# Fitting an antibody to a SufE family protein

A lysine at the start of a helix sits in the middle of this site on a SufE family protein from Salinimonas, within reach of both chains of an antibody Fv. All structures and binding outcomes here come from computation, and none has been measured.

Target sequence: MLAGKTLSAPDSTNAIAHNEVAGCQSLVYLWASEASHKTACFQGWSDAKIIRGVLAVLLEKANALTYEQVLTFDFALYLDQIGLSRHLSQSRADGITQVISRLKTLAFTLQ

Starting antibody: VH: QVQLQESGPGLVKPSETLSLTCTVSGFSFGFDFLHWVRQAPGKGLEWLGVIIFFGRILYNTPFTSRLTISVDTSKNQFSLKLSSVTAADTAVYYCARLEDDPDLHWGQGTLVTVSS VL: EIVLTQSPDFQSVTPKEKVTITCRASQSYIPLLHWYQQKPDQSPKLLIKHASTLLSGIPSRFSGSGSGTDFTLTINSLEAEDAATYYCQQEHNNLETFGQGTKLEIK

Predicted structure:
């Protein structure tokens, strides 16, 4: 399921500073499209291949949730339960924490 | 510190299978985003394939029918098998982590000659 | 799929002169292009990441520029030890592509 999807790099309209996730050692973009009153299509990309892979997993879950569910869901526990977190260094895990925080901020803003 | 070391036979007969192993040490996470790259004598670098999250393997298109990449995490080994080799497969073979610095690492390479 | 075309394939150069190597990508909007140096019997060595960021320990005479599809590696005041083959490299959709290489030799 996850193995069949890869994230596409943002085009020039989405590769902007507003969409950058602060506090990451790598370049990370996170944005939304097709927003409705309850859901959006969250999209992201990173120049770090490891972070891009984790983003694909996070976004697959987030895109199956309403904004309210995104705001309350424990993404860090989810990554741990599927066994992904054991493959991350501490610095990569810290970066993913920033991505999760930004995802929730985005969902809050769109709600 | 990360170390990548290729090993395998230096000589392989035509039509047989070339088998290489990369022994990986010195980093705290698995074998995600390890690549095989080769270089024929006097020629450029040629990317062969990569393992990404969840053991998914992507191959360079010309090699999809002959190339198998695998991992044995219990032995810290990342492996390549290339079947039905010819003289055109003579090359230095590298394993590499092609991630952003500081996670970028190349092995020293191992020459494999395909000859009778 | 990205194809990287370098120019020139080969250049014979004089020390102290400025050298320019180009790399044209068939497609790209984000400058995830990297430049490697490879000397005989050695593994490739990364010089420039993300089109223009010089790695630590690389002499300041090396620089990179470009965006979109057109990228340039510049050696400002070439030195003898810079004789090597240079490759551009880019990733697209988890597939990697190397340019065909540019060999620099000293006159």
């Amino acid at each position: 399921m996850l193995a069949g999807k890869t994230l596409s790099a943002p085009d020039s309209t989405n590769a902007i500073a507003h969409n950058e996730v602060a506090g990451c050692q790598s370049l990370v973009y996170l944005w939304a499209s097709e927003a409705s009153h309850k859901t959006a299509c969250f999209q992201g990309w990173s120049d770090a291949k490891i972070i891009r892979g984790v983003l694909a997993v996070l976004l697959e879950k987030a895109n199956a949730l309403t904004y309210e569910q995104v705001l309350t869901f424990d993404f860090a526990l989810y990554l741990d339960q599927i066994g992904l977190s054991r493959h991350l260094s501490q610095s990569r895990a810290d970066g993913i924490t920033q991505v999760i925080s930004r995802l929730k901020t985005l969902a809050f803003t769109l709600q | 510190q990360v170390q990548l070391q290729e090993s395998g036979p230096g000589l392989v007969k035509p039509s047989e299978t070339l088998s290489l192993t990369c022994t990986v040490s010195g980093f705290s996470f698995g074998f995600d985003f390890l690549h095989w790259v080769r270089q024929a004598p006097g020629k450029g670098l040629e990317w062969l394939g990569v393992i990404i999250f969840f053991g998914r393997i992507l191959y360079n298109t010309p090699f999809t029918s002959r190339l198998t990449i695998s991992v044995d995490t219990s032995k810290n080994q990342f492996s390549l098998k290339l079947s039905s080799v010819t003289a055109a497969d003579t090359a230095v073979y590298y394993c590499a982590r092609l991630e952003d610095d500081p996670d970028l690492h190349w092995g020293q390479g191992t020459l494999v000659t395909v000859s009778s | 799929e990205i194809v990287l075309t370098q120019s020139p394939d080969f250049q014979s150069v004089t020390p102290k002169e400025k050298v320019t190597i180009t790399c044209r990508a068939s497609q790209s909007y984000i400058p995830l292009l990297h430049w490697y140096q490879q000397k005989p019997d050695q593994s490739p060595k990364l010089l420039i990441k993300h089109a223009s960021t010089l790695l630590s320990g690389i002499p300041s005479r090396f620089s990179g520029s470009g965006s979109g599809t057109d990228f340039t590696l510049t050696i400002n005041s070439l030195e003898a030890e810079d004789a090597a083959t240079y490759y551009c490299q880019q990733e697209h959709n988890n597939l990697e592509t190397f340019g065909q290489g540019t060999k620099l030799e000293i006159k």

Numbering runs sequentially along each chain. Antibody residues are labelled heavy or light, and all others are the target's.

That lysine, K49, initially lies against heavy F33, heavy E99 and light E91, and forms a salt bridge with light E96. Each mutant is made from, and compared with, the best design so far.

## The light chain beside W45 and R52

The first mutant changes I to V at light position 30, which touches P10 and W45, and E to Y at light position 91, which meets K49 and pairs with R52. It is predicted to bind far more weakly, and no reliable pose emerges. Removing an acid beside basic residues is the likelier cause.

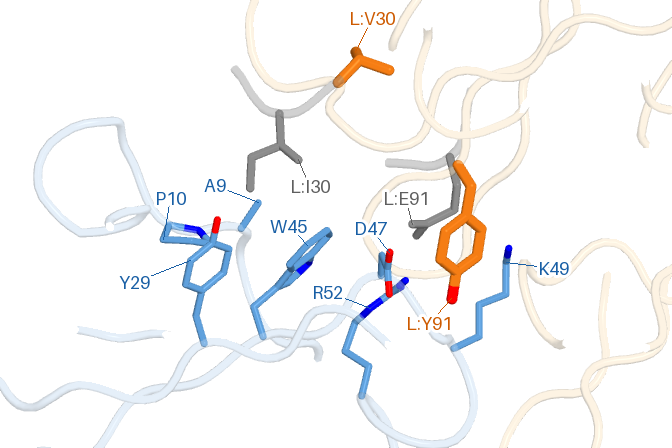
Light E91Y and I30V overlaid on the earlier pose near W45, K49 and R52, with old side chains gray, new ones orange and target residues blue. These views use one predicted model apiece and draw its polar contacts as dashes; the text follows the consensus of the predictions, so the two can differ.

Next come F to V at heavy position 29, which has no stable contact, and I to R at light position 30, beside P10 and W45. The modelled interaction gets weaker. The antibody's placement is uncertain, but arginine may suit those ring surfaces less well than isoleucine.

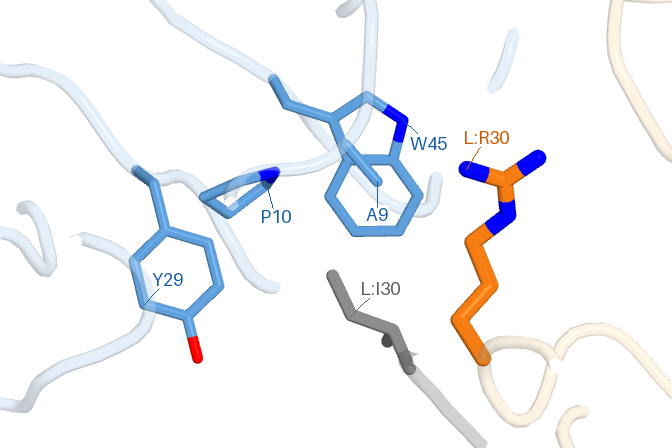
Light I30R near target P10 and W45.

## The heavy chain along the K49 helix

F to Y at heavy position 33, against K49, is paired with F to I at heavy position 53, which covers I50, G53 and V54. Predicted binding is about the same, so neither is kept. Heavy Y33 hydrogen-bonds to the K49 backbone and reaches I50, while heavy I53 retains only G53. Gain and loss may cancel.

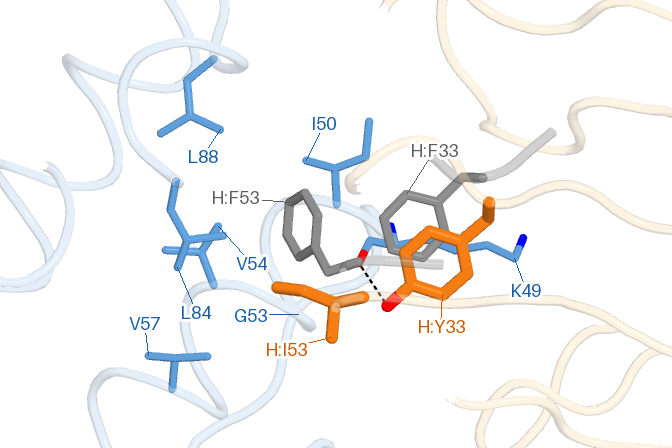
Heavy F33Y and F53I near target K49, I50, G53 and V54.

Another mutant takes F to T at heavy position 29, off the interface, and F to A at heavy position 33, against K49. It is expected to bind about as well, and the starting design stays. The pose shifts: alanine still meets K49, heavy I52 joins it, and heavy D32 pairs with R92, perhaps compensating for the missing ring.

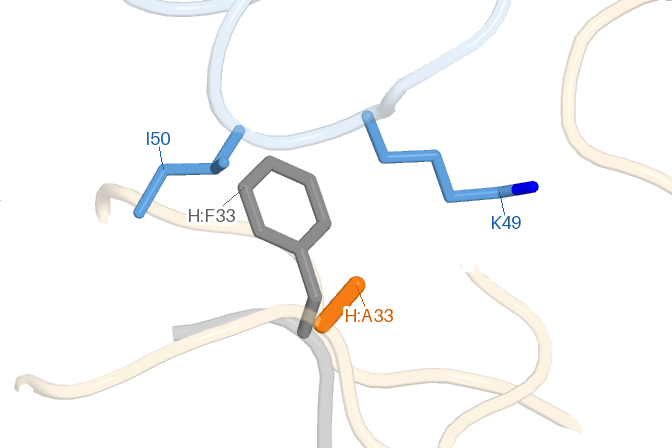
Heavy F33A near target K49 and I50.

## The P10 rim and the charged centre

G to L at heavy position 30 and P to R at light position 31 both replace residues without lasting target contacts. This mutant is expected to be a stronger binder and becomes the best design so far. Light R31 lies against A9 and W45 and hydrogen-bonds to the P10 backbone, while light E91 gains a salt bridge to K49. Heavy L30 stays off the target, so the arginine's long reach is the likelier explanation.

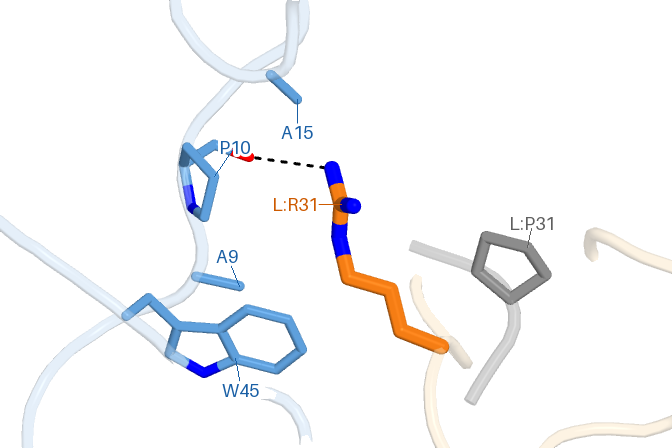
Light P31R near target A9, P10 and W45.

E to F at heavy position 99 replaces a residue that touches A48, hydrogen-bonds to the K49 and I50 backbone and pairs with R92. With it comes L to Y at light position 32, against W45 and D47. The modelled interaction gets much weaker, with no dependable pose. Phenylalanine cannot supply glutamate's polar bonds, and the larger tyrosine may add crowding.

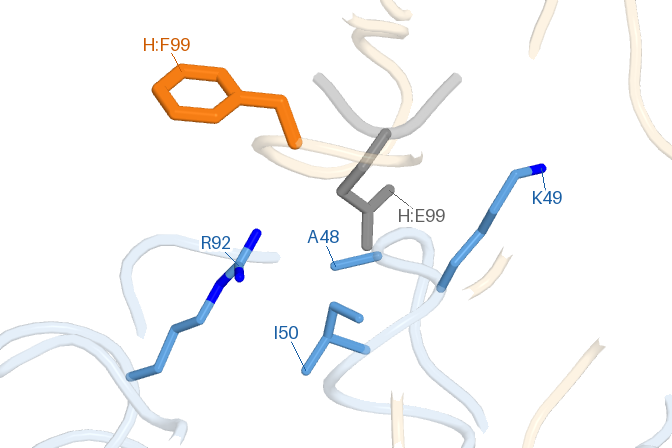
Heavy E99F overlaid on the earlier pose near target K49, I50 and R92.

E to A at light position 91, the partner of K49 and R52, accompanies N to T at light position 94, which touches T6. A far weaker binder is predicted. It cannot be placed reliably, but losing the acid is again a plausible cause.

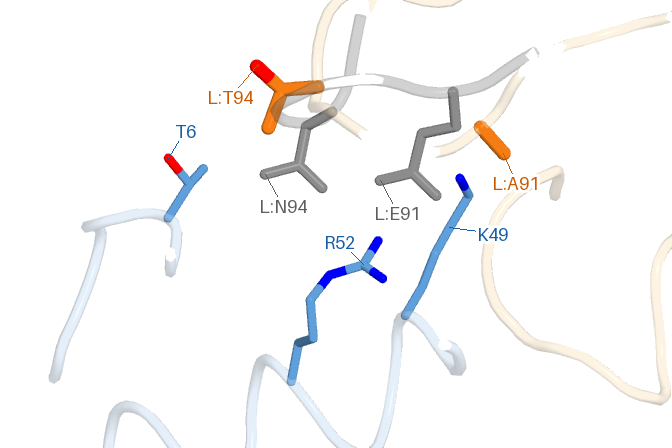
Light E91A and N94T overlaid on the earlier pose near target T6, K49 and R52.

S to G at heavy position 28, against H87, is combined with L to Y at heavy position 98, which grazes K49. The mutant is predicted to bind more weakly. Glycine hardly reaches H87, and tyrosine finds no stable partner. Heavy E99 loses its bonds to the target backbone as heavy D101 moves onto K49, suggesting an unfavorable loop rearrangement.

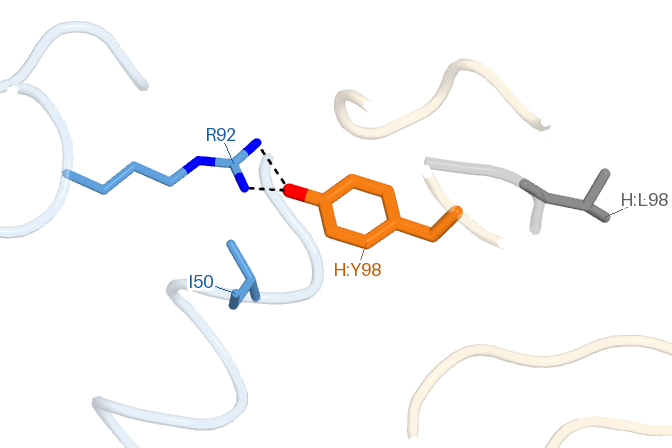
Heavy L98Y near target I50 and R92, with the old antibody overlaid on the new pose.

## The N-terminal stretch and the neighbouring helix

F to Y at heavy position 54, which contacts L2, A3 and V57, comes with H to R at light position 50, which hydrogen-bonds to the D47 backbone. The expected result is a weaker binder. Tyrosine keeps only L2, and arginine touches D47 without the hydrogen bond. A hydroxyl may fit the greasy patch poorly, though either mutation could be responsible.

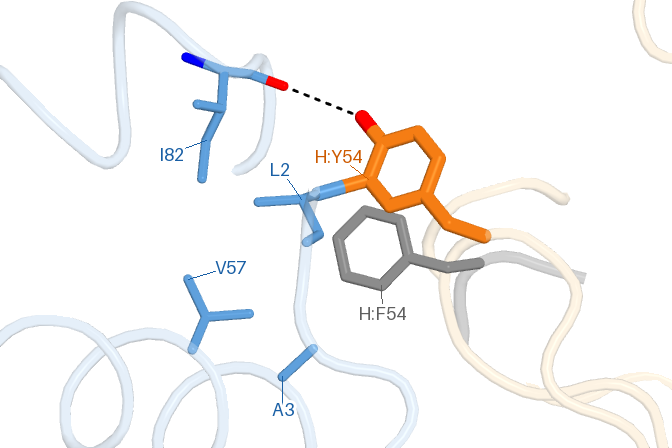
Heavy F54Y near target L2, A3 and V57.

F to Y at heavy position 33, against K49 and I50, now joins N to E at light position 93, which brushes T6 and L7. The modelled interaction gets stronger, and both are carried forward. Heavy Y33 keeps its packing and hydrogen-bonds to the K49 and G53 backbone, while light E93 hydrogen-bonds to S8. Both may help, this time with the heavy F53 ring intact.

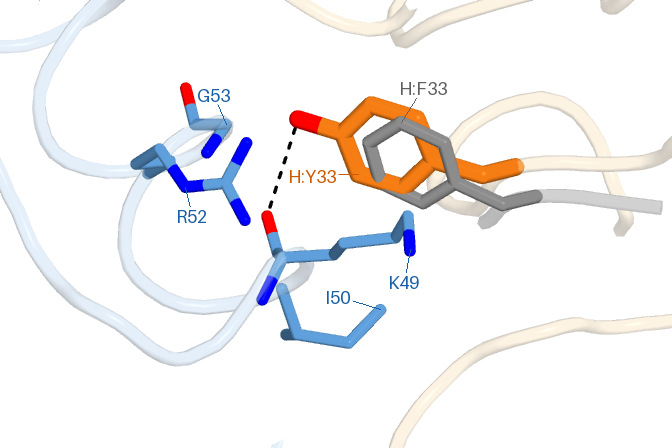
Heavy F33Y near target K49, I50 and G53.

The next mutant has R to A at light position 31, which meets A9, P10 and W45, and E to T at light position 93, bonded to S8. It is predicted to bind more weakly. Alanine loses touch with the target, and threonine rests on T6 instead of S8. These side chains are probably too short to reach the former partners.

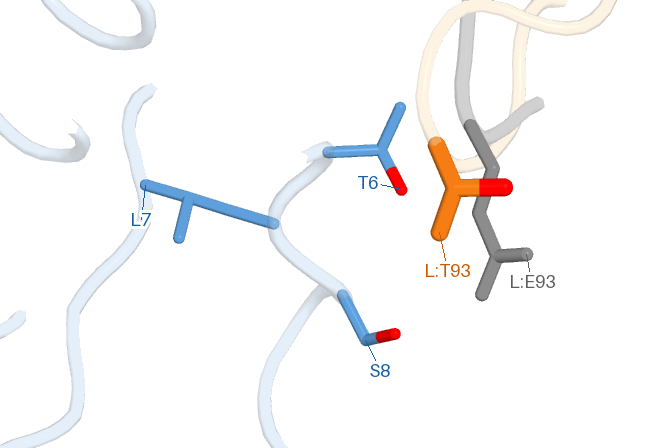
Light E93T near target T6, L7 and S8.

Y to R at heavy position 33, bonded to the K49 and G53 backbone, is tried with E to M at light position 91, paired with K49 and R52. The modelled interaction becomes far weaker, and no trustworthy pose is found. Adding positive charge while removing negative charge probably works against this basic patch.

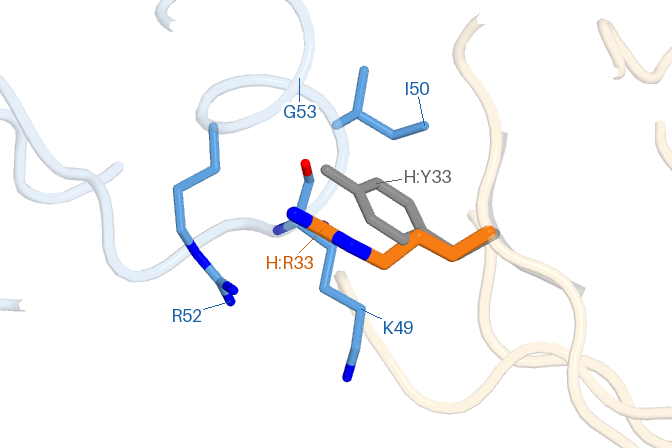
Heavy Y33R overlaid on the earlier pose near target K49, R52 and G53.

F to L at heavy position 54, against L2 and V57, accompanies H to S at light position 92, which has no consistent contact. This mutant is predicted to bind more tightly and becomes the best design so far. Leucine keeps L2 and V57 and adds G4, while serine remains off the target. A branched, nonpolar side chain may fit here better than a flat ring, although an indirect effect of the serine is possible.

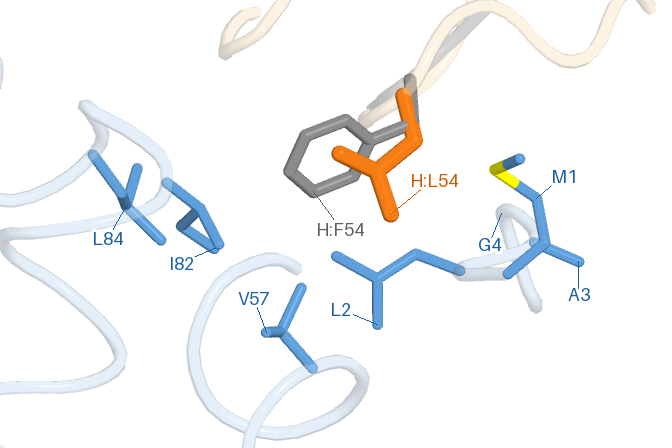
Heavy F54L near target L2, G4 and V57.

## The heavy loops around H87 and R92

D to N at heavy position 100, which skims D47 and A48, is paired with P to E at heavy position 102, which lacks a stable contact. A much weaker binder is expected. Asparagine only grazes R92 and glutamate finds no partner, while heavy F53 loses I50 and heavy L54 loses G4. Replacing proline may reshape the loop and disturb packing elsewhere.

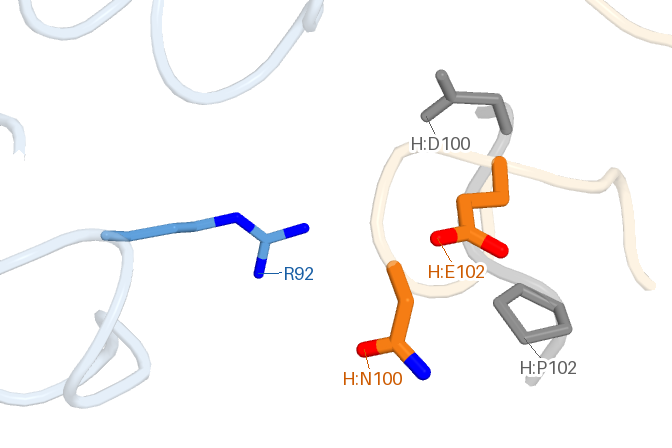
Heavy D100N and P102E near target R92, with the old antibody overlaid on the new pose.

S to R at heavy position 28, against H87, comes with D to M at heavy position 101, which pairs with R92. The mutant is predicted to bind far more weakly. Arginine still touches H87, but methionine rests on A48, making the lost salt bridge the likelier cause.

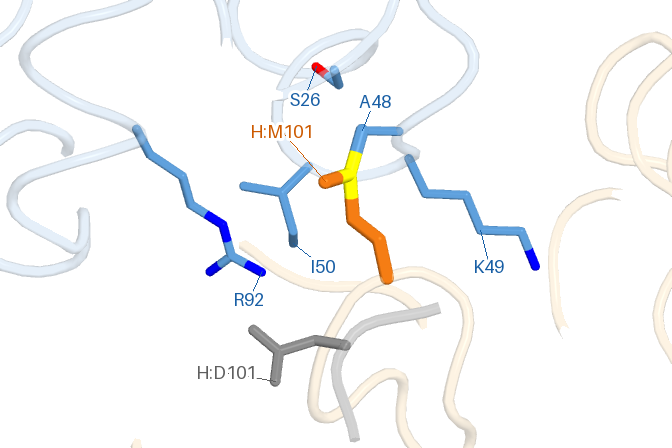
Heavy D101M near target A48, K49 and R92.

F to S at heavy position 31, which covers G83, L84 and H87, joins Y to S at heavy position 33, which engages K49, I50 and G53. The modelled interaction weakens greatly. Heavy S31 hydrogen-bonds to the H87 backbone, but heavy S33 scarcely reaches K49, and heavy F53 and L54 lose some contacts. New polar bonds apparently cannot make up for removing both rings.

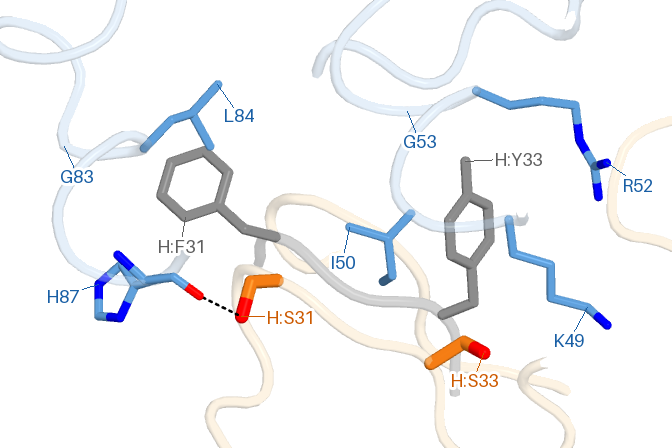
Heavy F31S and Y33S near target K49, G53, L84 and H87.

D to N at heavy position 32 and L to P at heavy position 98 alter residues that only brush I50 and K49, respectively. This mutant is expected to be a weaker binder. Both contacts remain marginal and do not explain the result. The effect may be indirect, since heavy F53 loses I50 and light H50 loses its hydrogen bond to D47.

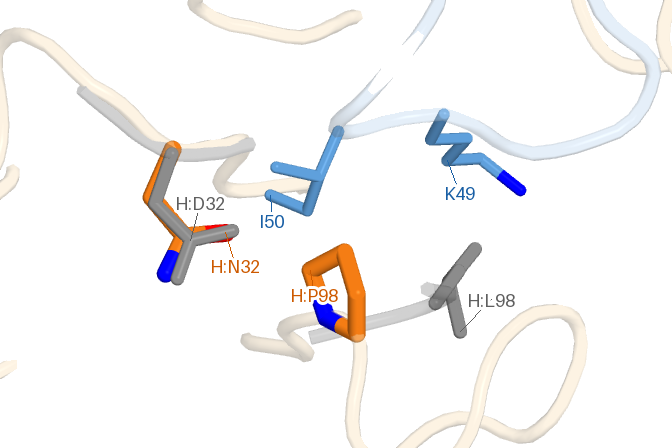
Heavy D32N and L98P near target K49 and I50.

## The whole interface

The best design overall carries heavy G30L, F33Y and F54L with light P31R, H92S and N93E. It is predicted to bind far more tightly than the starting antibody, with moderate confidence in the modelled interface.

Final antibody: VH: QVQLQESGPGLVKPSETLSLTCTVSGFSFLFDYLHWVRQAPGKGLEWLGVIIFLGRILYNTPFTSRLTISVDTSKNQFSLKLSSVTAADTAVYYCARLEDDPDLHWGQGTLVTVSS VL: EIVLTQSPDFQSVTPKEKVTITCRASQSYIRLLHWYQQKPDQSPKLLIKHASTLLSGIPSRFSGSGSGTDFTLTINSLEAEDAATYYCQQESENLETFGQGTKLEIK

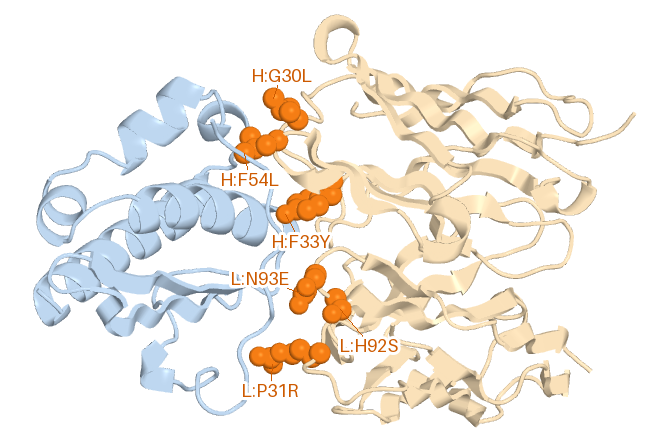
The final complex, with the target pale blue, the antibody pale orange and side chains that differ from the start as orange spheres.

Because mutations come in pairs, individual preferences remain inferences. The predictions favor acids facing the target's basic residues: light E91 and E96 around K49 and R52, and heavy E99 and D101 at R92.

Beside these charges, they favor aromatic rings at heavy positions 31 and 53, covering the surface from H87 and L84 to I50, and a nonpolar leucine at heavy position 54 against L2 and V57. Tyrosine at heavy position 33 combines packing with backbone hydrogen bonds, though alanine is tolerated in a shifted pose. Light L32 and H50 cover W45 and D47, while long polar side chains, light R31 and E93, reach P10 and S8 at the rim.

The predictions argue against removing the paired acids, shortening those rim residues, stripping the rings from heavy positions 31 and 33 together, or assuming that a heavy CDR3 residue is free to change because it makes little contact.